The starting design is a 114-residue nanobody that sits against an acidic, helical face of a hemerythrin-like domain-containing protein from Rhizobium giardinii.

Target: MHERKLTLCSTLEDIADSLPERVERLTCLTVASALLPLLHHAHHLEETIIFPAYDALPDATKAAGTTQRLRIEHVEDECFADELTEILFKIGREGEVANAEMFGFMLRGFFEGTRRHIAFESEHIAPIVRAAFAKAPHEI

Starting nanobody: QVQLQESGGGLVQAGGSLRLSCAASGSISSRNFAGWYRQAPGKQREFVAISRRTRTRYAGSVKGRFTISRDNAKNTVYLQMNSLEPEDTAVYYCNVRKDKVDYWGQGTQVTVSA

Backbone model:
């Protein structure tokens, strides 16, 4: 799921770099259709499997409140993505970019925030959960 | 630095309504995330509703029953809760994200009796 989210971030960055004159309408429609479904699936997997496994670990091996903060970021990212999706659909269907500077800042805020979120999970959550599964693989 | 104060909690019978308020000590912009979370005894804090600019999102379990709204001139966030169910019993927390920091209120108890 992280690779698909990072690929989507790269596409959003390309859109941001193309504003306002070089924006491709089909790309905007494609991303607008894919963004929220991808986030919902990724966040659902993390919140139902990964975060509970992390939270079950002994307190000495984890930072308190870490997954609670990540769950909040998921909610905020989905809210942000809903806003981007509406703008992307409008650009794709109508071809006009109403406020290119503001939209560019929104896109960059989103994909940079998403990259940081993924980096944190890859560095601080995934290794600890993987190590826990390796110790007790027969309990699955 | 933002300080948040919730109010409006209480005891209500199933099917009833409550309106929660969250007053912020500092200015909050429409561009800041503002939301409501809840925590029942022995459970993790869970998302209820969030607002930014003209967007609102809700947890599936409250969609259609709860409405988040904001009055940015009064630095206040609201949660209208209708058709309350016993499963809605929890401490409700207000949250605002400003300057990449999450601020929380102390919480207000909502208890829904059968």
């Amino acid at each position: 799921m992280h690779e698909r989210k990072l690929t989507l971030c790269s596409t959003l960055e390309d859109i941001a770099d193309s504003l306002p004159e070089r924006v491709e309408r089909l790309t905007c429609l494609t991303v607008a259709s894919a963004l929220l479904p991808l986030l919902h699936h990724a966040h659902h997997l993390e919140e139902t499997i990964i975060f509970p496994a992390y939270d079950a670990l002994p307190d000495a091996t984890k930072a308190a409140g870490t997954t609670q903060r990540l769950r909040i970021e998921h909610v905020e990212d989905e809210c942000f993505a809903d806003e981007l999706t509406e703008i992307l659909f409008k650009i794709g269907r109508e071809g006009e970019v109403a406020n290119a500077e503001m939209f560019g800042f929104m896109l960059r805020g989103f994909f940079e925030g998403t990259r940081r979120h993924i980096a944190f999970e890859s560095e601080h959550i995934a290794p600890i959960v993987r190590a826990a599964f390796a110790k007790a693989p027969h309990e699955i | 630095q933002v300080q948040l104060q919730e109010s409006g909690g209480g005891l209500v019978q199933a099917g009833g309504s409550l309106r929660l308020s969250c007053a912020a000590s500092g200015s909050i912009s429409s561009r800041n995330f503002a939301g409501w979370y809840r925590q029942a005894p022995g459970k993790q804090r869970e998302f209820v509703a969030i607002s930014r600019r003209t967007r609102t999102r809700y947890a599936g379990s409250v969609k259609g029953r709860f409405t988040i709204s904001r009055d940015n001139a009064k630095n206040t966030v609201y949660l209208q809760m209708n058709s309350l169910e016993p499963e809605d019993t929890a401490v409700y927390y207000c949250n605002v994200r400003k300057d990449k920091v999450d601020y929380w209120g102390q919480g207000t108890q909502v208890t829904v009796s059968a």

All structures and binding effects here are computed, not measured. Numbering runs sequentially along each chain, with no antibody scheme.

The binder's CDR2 loop supplies salt bridges from R52, R53, R55 and R57 to target E78, E83 and E86, while R97 in CDR3 pairs with target E76. Binder F33, Y37, F47, I50 and W104 cover a strip formed by target I72, V75, E76 and C79.

## Leucine at 53

Q: Binder R53 forms a salt bridge with target E83. Good or bad for binding: R to L at position 53?

A: Neither, by prediction, so the starting design remains the running best. Leucine only grazes E83. Binder R52 also pairs with that glutamate, which may cushion the loss.

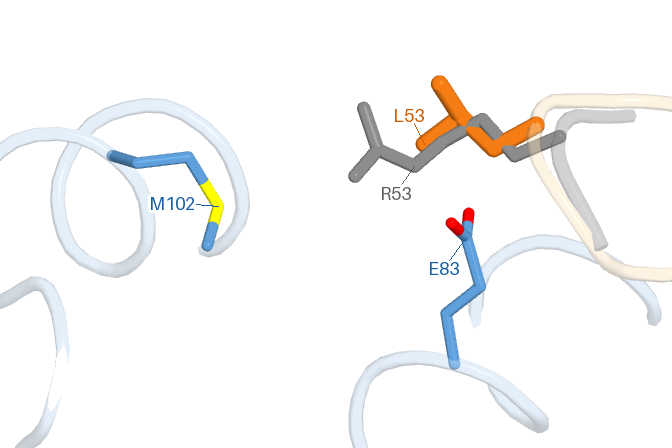
R to L at position 53, with the old side chain gray, the new one orange, and target E83 and M102 blue. These views use one predicted model apiece and draw its polar contacts as dashes; a bond that most other predictions lack is treated as absent in the text.

## Isoleucine at 52

Q: Binder R52 is target E83's other charged partner. What does R to I at position 52 do to affinity?

A: It leaves predicted affinity about the same and is not kept. Isoleucine brushes target C79 and E83, while binder R53 settles against E83, perhaps compensating.

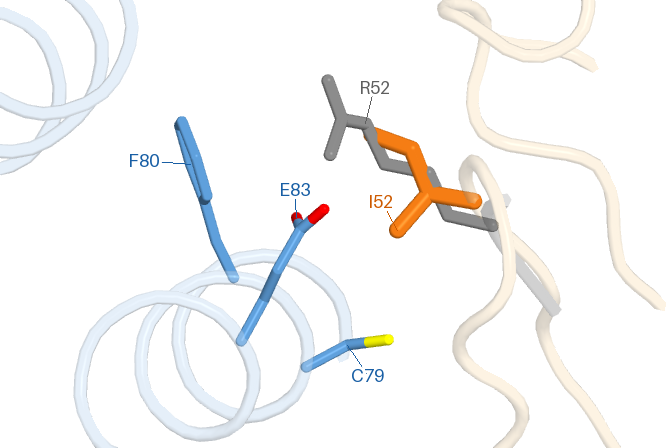
R to I at position 52, beside target C79, F80 and E83.

## Lysine at 97

Q: Binder R97 pairs with target E76 but lies near the positive target R69. How would you characterise R to K at position 97?

A: Favourable: predicted binding improves, and this mutant becomes the running best. Lysine keeps the packing and salt bridge with E76 without the close approach to R69, probably easing repulsion.

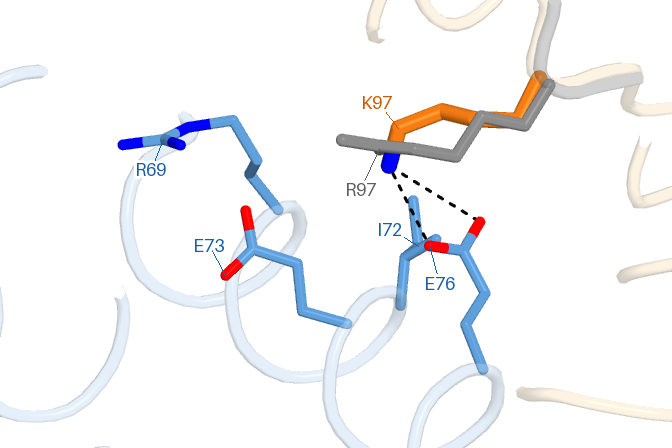
R to K at position 97, among target R69, I72, E73 and E76.

## Serine at 57

Q: Binder R57 rests on target E78 and C79, forming a salt bridge with E78. Does R to S at position 57 give a tighter hold?

A: Seemingly not; the modelled grip loosens, and R57 stays. Serine makes no lasting contact, the pose shifts, and binder R55 loses its packing against target E86. The long arginine likely helps anchor the loop.

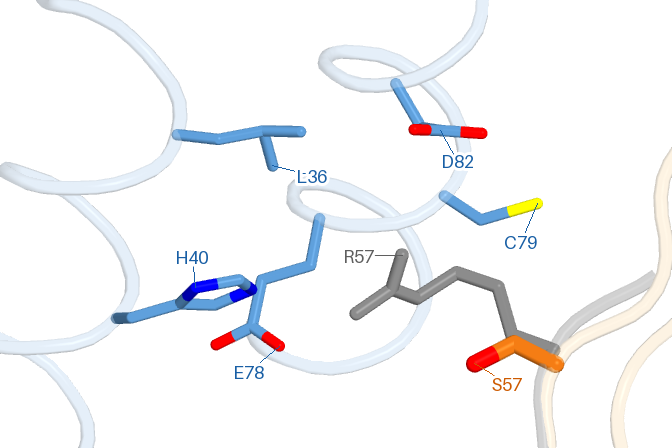
R to S at position 57, with target L36, H40, E78, C79 and D82.

## Alanine at 33

Q: Binder F33, in CDR1, lies against target E76 and C79. Good or bad for binding: F to A at position 33?

A: Neither, in the model, and F33 stays. Alanine has no consistent contact, and binder R55 stops packing against target E86. The ring appears dispensable in this design.

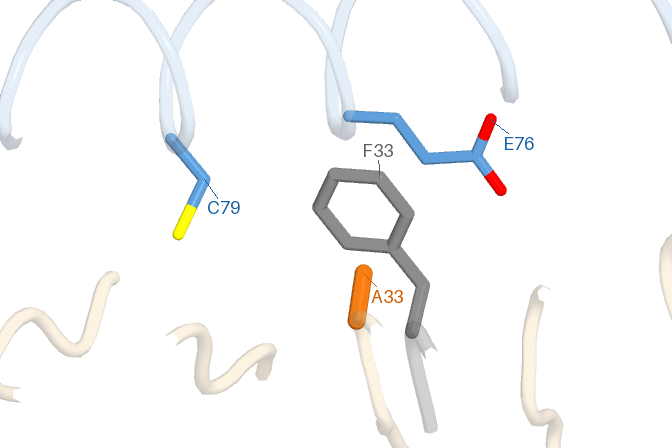
F to A at position 33, facing target E76 and C79.

## Glutamate at 55

Q: Binder R55 forms salt bridges with target D82 and E86 and leans on E83 and E86. What does R to E at position 55 do to affinity?

A: It sharply reduces predicted affinity and is dropped. The mutant cannot be placed reliably on the target, plausibly because a negative charge would face three acidic residues.

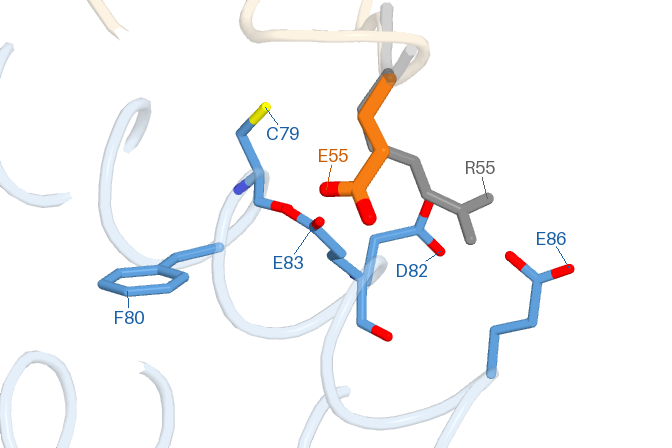
R to E at position 55, laid onto the earlier design's pose, with target C79, F80, D82, E83 and E86.

## Glutamate at 33

Q: Binder F33 still touches target E76 and C79. What is the effect of F to E at position 33?

A: Very unfavourable: predicted binding suffers badly, so F33 remains. No dependable pose emerges. Since alanine is tolerated, the likely problem is the added charge beside E76.

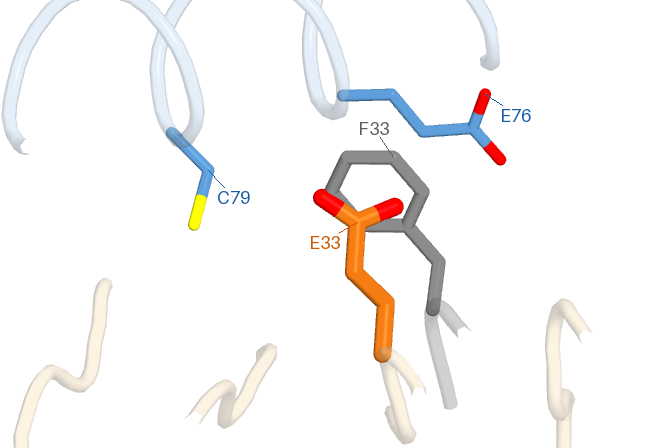
F to E at position 33, with target E76 and C79.

## Lysine at 55

Q: Binder R55 engages the acidic cluster of target D82, E83 and E86. Does R to K at position 55 tighten the hold?

A: Seemingly yes, with a large predicted gain, making this the running best. Lysine keeps both salt bridges and nestles against all three residues, while binder R57 gains a salt bridge to D82. Lysine's more compact charged tip may fit the cluster better.

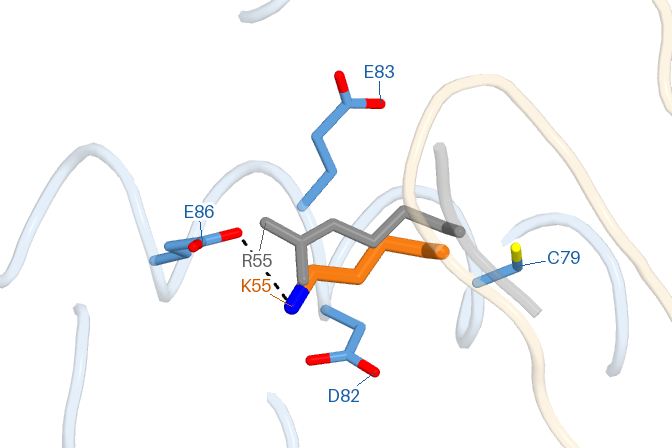
R to K at position 55, beside target C79, D82, E83 and E86.

## Leucine at 53, revisited

Q: With both lysine mutations in place, binder R53 lies against target E83 and pairs with its charge. Good or bad now: R to L at position 53?

A: Bad, by prediction, so R53 stays. Leucine again hardly reaches E83. The arginine may matter more in this adjusted interface, a reminder that a mutation's effect can depend on its background.

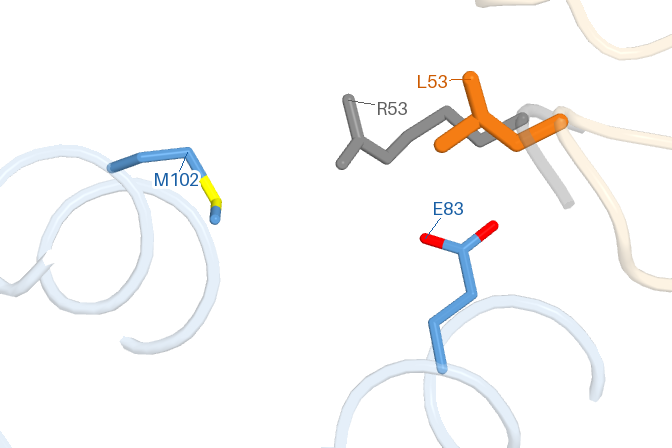
R to L at position 53, near target E83 and M102.

## Phenylalanine at 50

Q: Binder I50, in CDR2, sits against target V75, E76 and C79. What does I to F at position 50 do to affinity?

A: It greatly lowers predicted affinity, and I50 is retained. The model finds no convincing placement. A rigid aromatic ring is probably too bulky for this central spot.

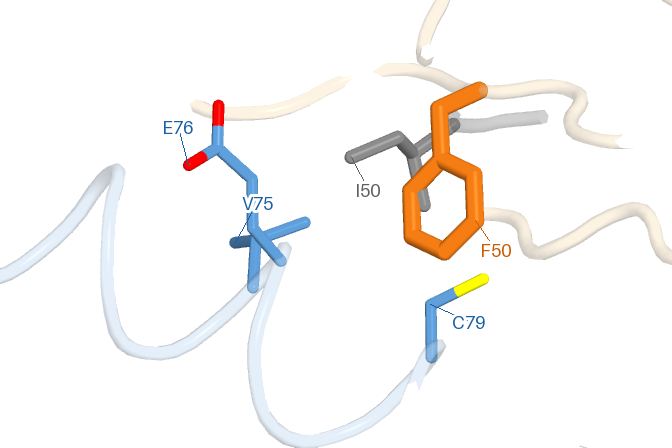
I to F at position 50, with target V75, E76 and C79.

## Asparagine at 55

Q: Binder K55 touches target D82, E83 and E86, with salt bridges to D82 and E86. How would you characterise K to N at position 55?

A: Unfavourable: computed binding suffers, and K55 stays. Asparagine still touches D82 and E83 and hydrogen-bonds to E86, while binder R52 gains contact with target F80. These apparently cannot replace the charge pairing.

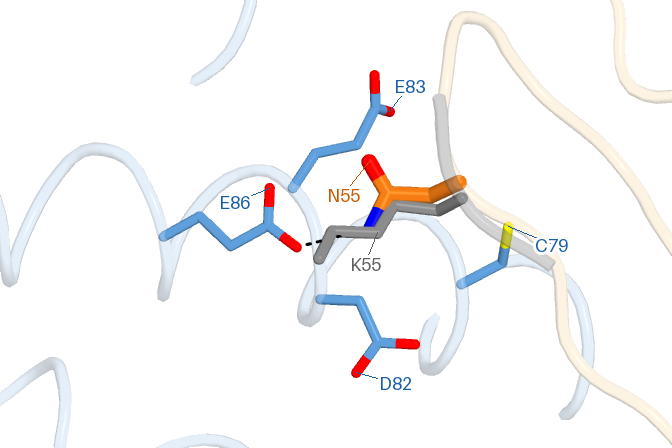
K to N at position 55, beside target C79, D82, E83 and E86.

## Histidine at 33

Q: Binder F33 offers target E76 and C79 a nonpolar ring. Does F to H at position 33 hold the target more tightly?

A: Seemingly not; the predicted grip weakens, and F33 is kept. Histidine touches E76 and hydrogen-bonds to its backbone but leaves C79. Binder R52 picks up target F80, and binder Q44 loses a hydrogen bond to target D55. Taken with alanine and glutamate, this suggests that burying a polar group here is costly.

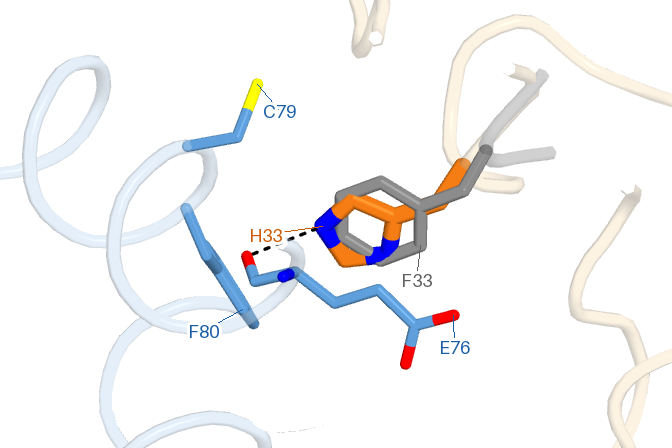
F to H at position 33, facing target E76, C79 and F80.

## Phenylalanine at 52

Q: Binder R52 makes a salt bridge with target E83. Good or bad for binding: R to F at position 52?

A: Good, by prediction, and this becomes the running best. The ring lies against target C79 and F80, seemingly covering a nonpolar patch that isoleucine scarcely reaches.

Its neighbours adjust too. Binder F33 moves from target C79 to F80, binder R53 loses its E83 salt bridge but meets target M106, and binder T54 gains a backbone hydrogen bond to E83. The bond from binder Q44 to target D55 disappears.

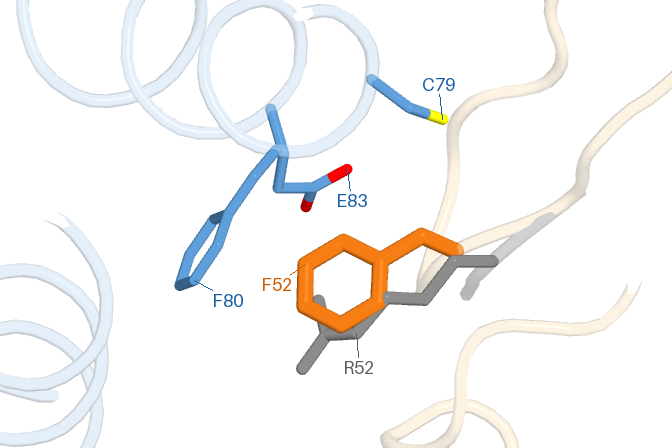
R to F at position 52, beside target C79, F80 and E83.

## Asparagine at 53

Q: Binder R53 now rests on target E83 and M106. What does R to N at position 53 do to affinity?

A: It reduces predicted affinity and is set aside. Asparagine touches and hydrogen-bonds to E83 but misses M106, and binder T54 loses its packing against E83. Arginine's reach seems useful here even without a salt bridge.

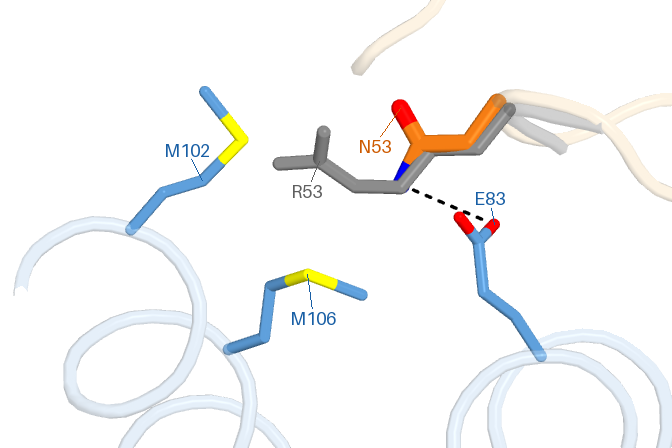
R to N at position 53, near target E83, M102 and M106.

## Isoleucine at 55

Q: Binder K55 contacts target D82, E83 and E86, now with a salt bridge only to E86. What is the effect of K to I at position 55?

A: Strongly unfavourable: predicted binding falls steeply, so K55 remains. Isoleucine meets target C79, D82 and E83 but loses E86, and binder T54 no longer lies against E83. Nonpolar contact looks like a poor substitute for positive charge among these acids.

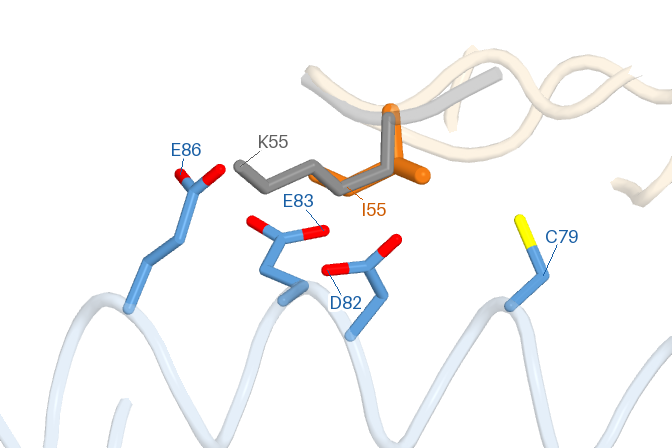
K to I at position 55, with target C79, D82, E83 and E86.

## Tyrosine at 102

Q: Binder D102, in CDR3, sits near the like-charged target E76. Does D to Y at position 102 tighten the hold?

A: Seemingly not; the modelled grip stays similar, and D102 is kept. Tyrosine contacts target R69, I72 and E76 and hydrogen-bonds to E76, while binder K97 loses its packing there. The contacts alone don't explain the lack of gain.

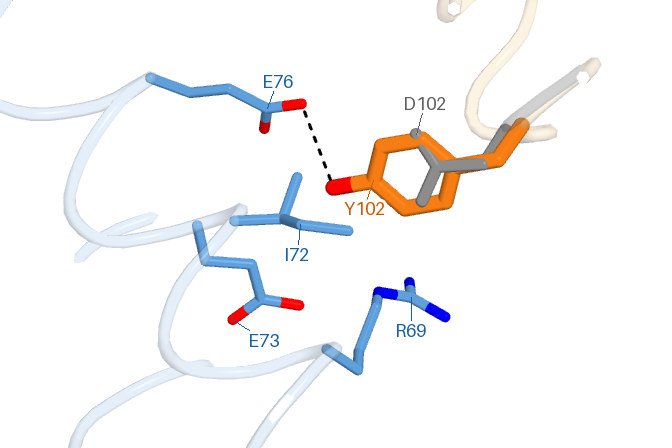
D to Y at position 102, among target R69, I72, E73 and E76.

## What this target wants

The overall best carries R to F at position 52, R to K at position 55 and R to K at position 97. It has a confidently modelled interface and is predicted to bind far better than the start.

Final nanobody: QVQLQESGGGLVQAGGSLRLSCAASGSISSRNFAGWYRQAPGKQREFVAISFRTKTRYAGSVKGRFTISRDNAKNTVYLQMNSLEPEDTAVYYCNVKKDKVDYWGQGTQVTVSA

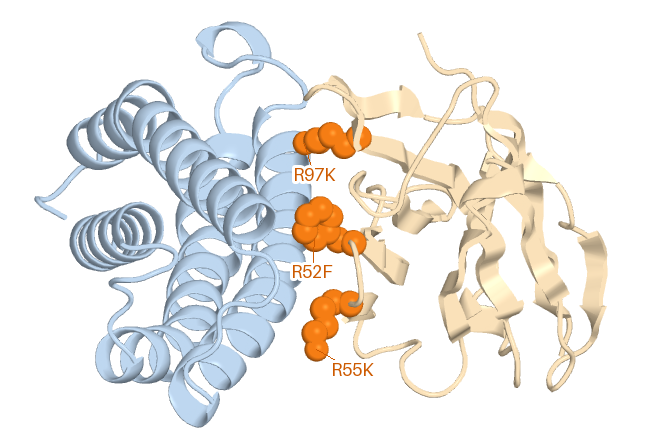
The whole final complex, with the target pale blue, the binder pale orange and the mutated side chains as orange spheres.

The predictions favour well-placed positive charges on the binder: K55 at target D82, E83 and E86, R57 at target E78 and D82, and K97 at target E76. Shape matters alongside charge, since lysine outperforms arginine at both 55 and 97.

Between these anchors, they favour fitted packing: binder I50 against target V75, E76 and C79, an aromatic ring at 52 over target C79 and F80, and a long arginine at 53 reaching target M106. Binder Y37, F47 and W104 cover target I72 and V75, and binder T54 hydrogen-bonds to target E83, though no mutant tests these positions.

The predictions argue against acidic residues at binder positions 33 and 55, histidine at 33, an uncharged residue at 55, a bulky ring at 50, and shorter, neutral replacements at 53 and 57.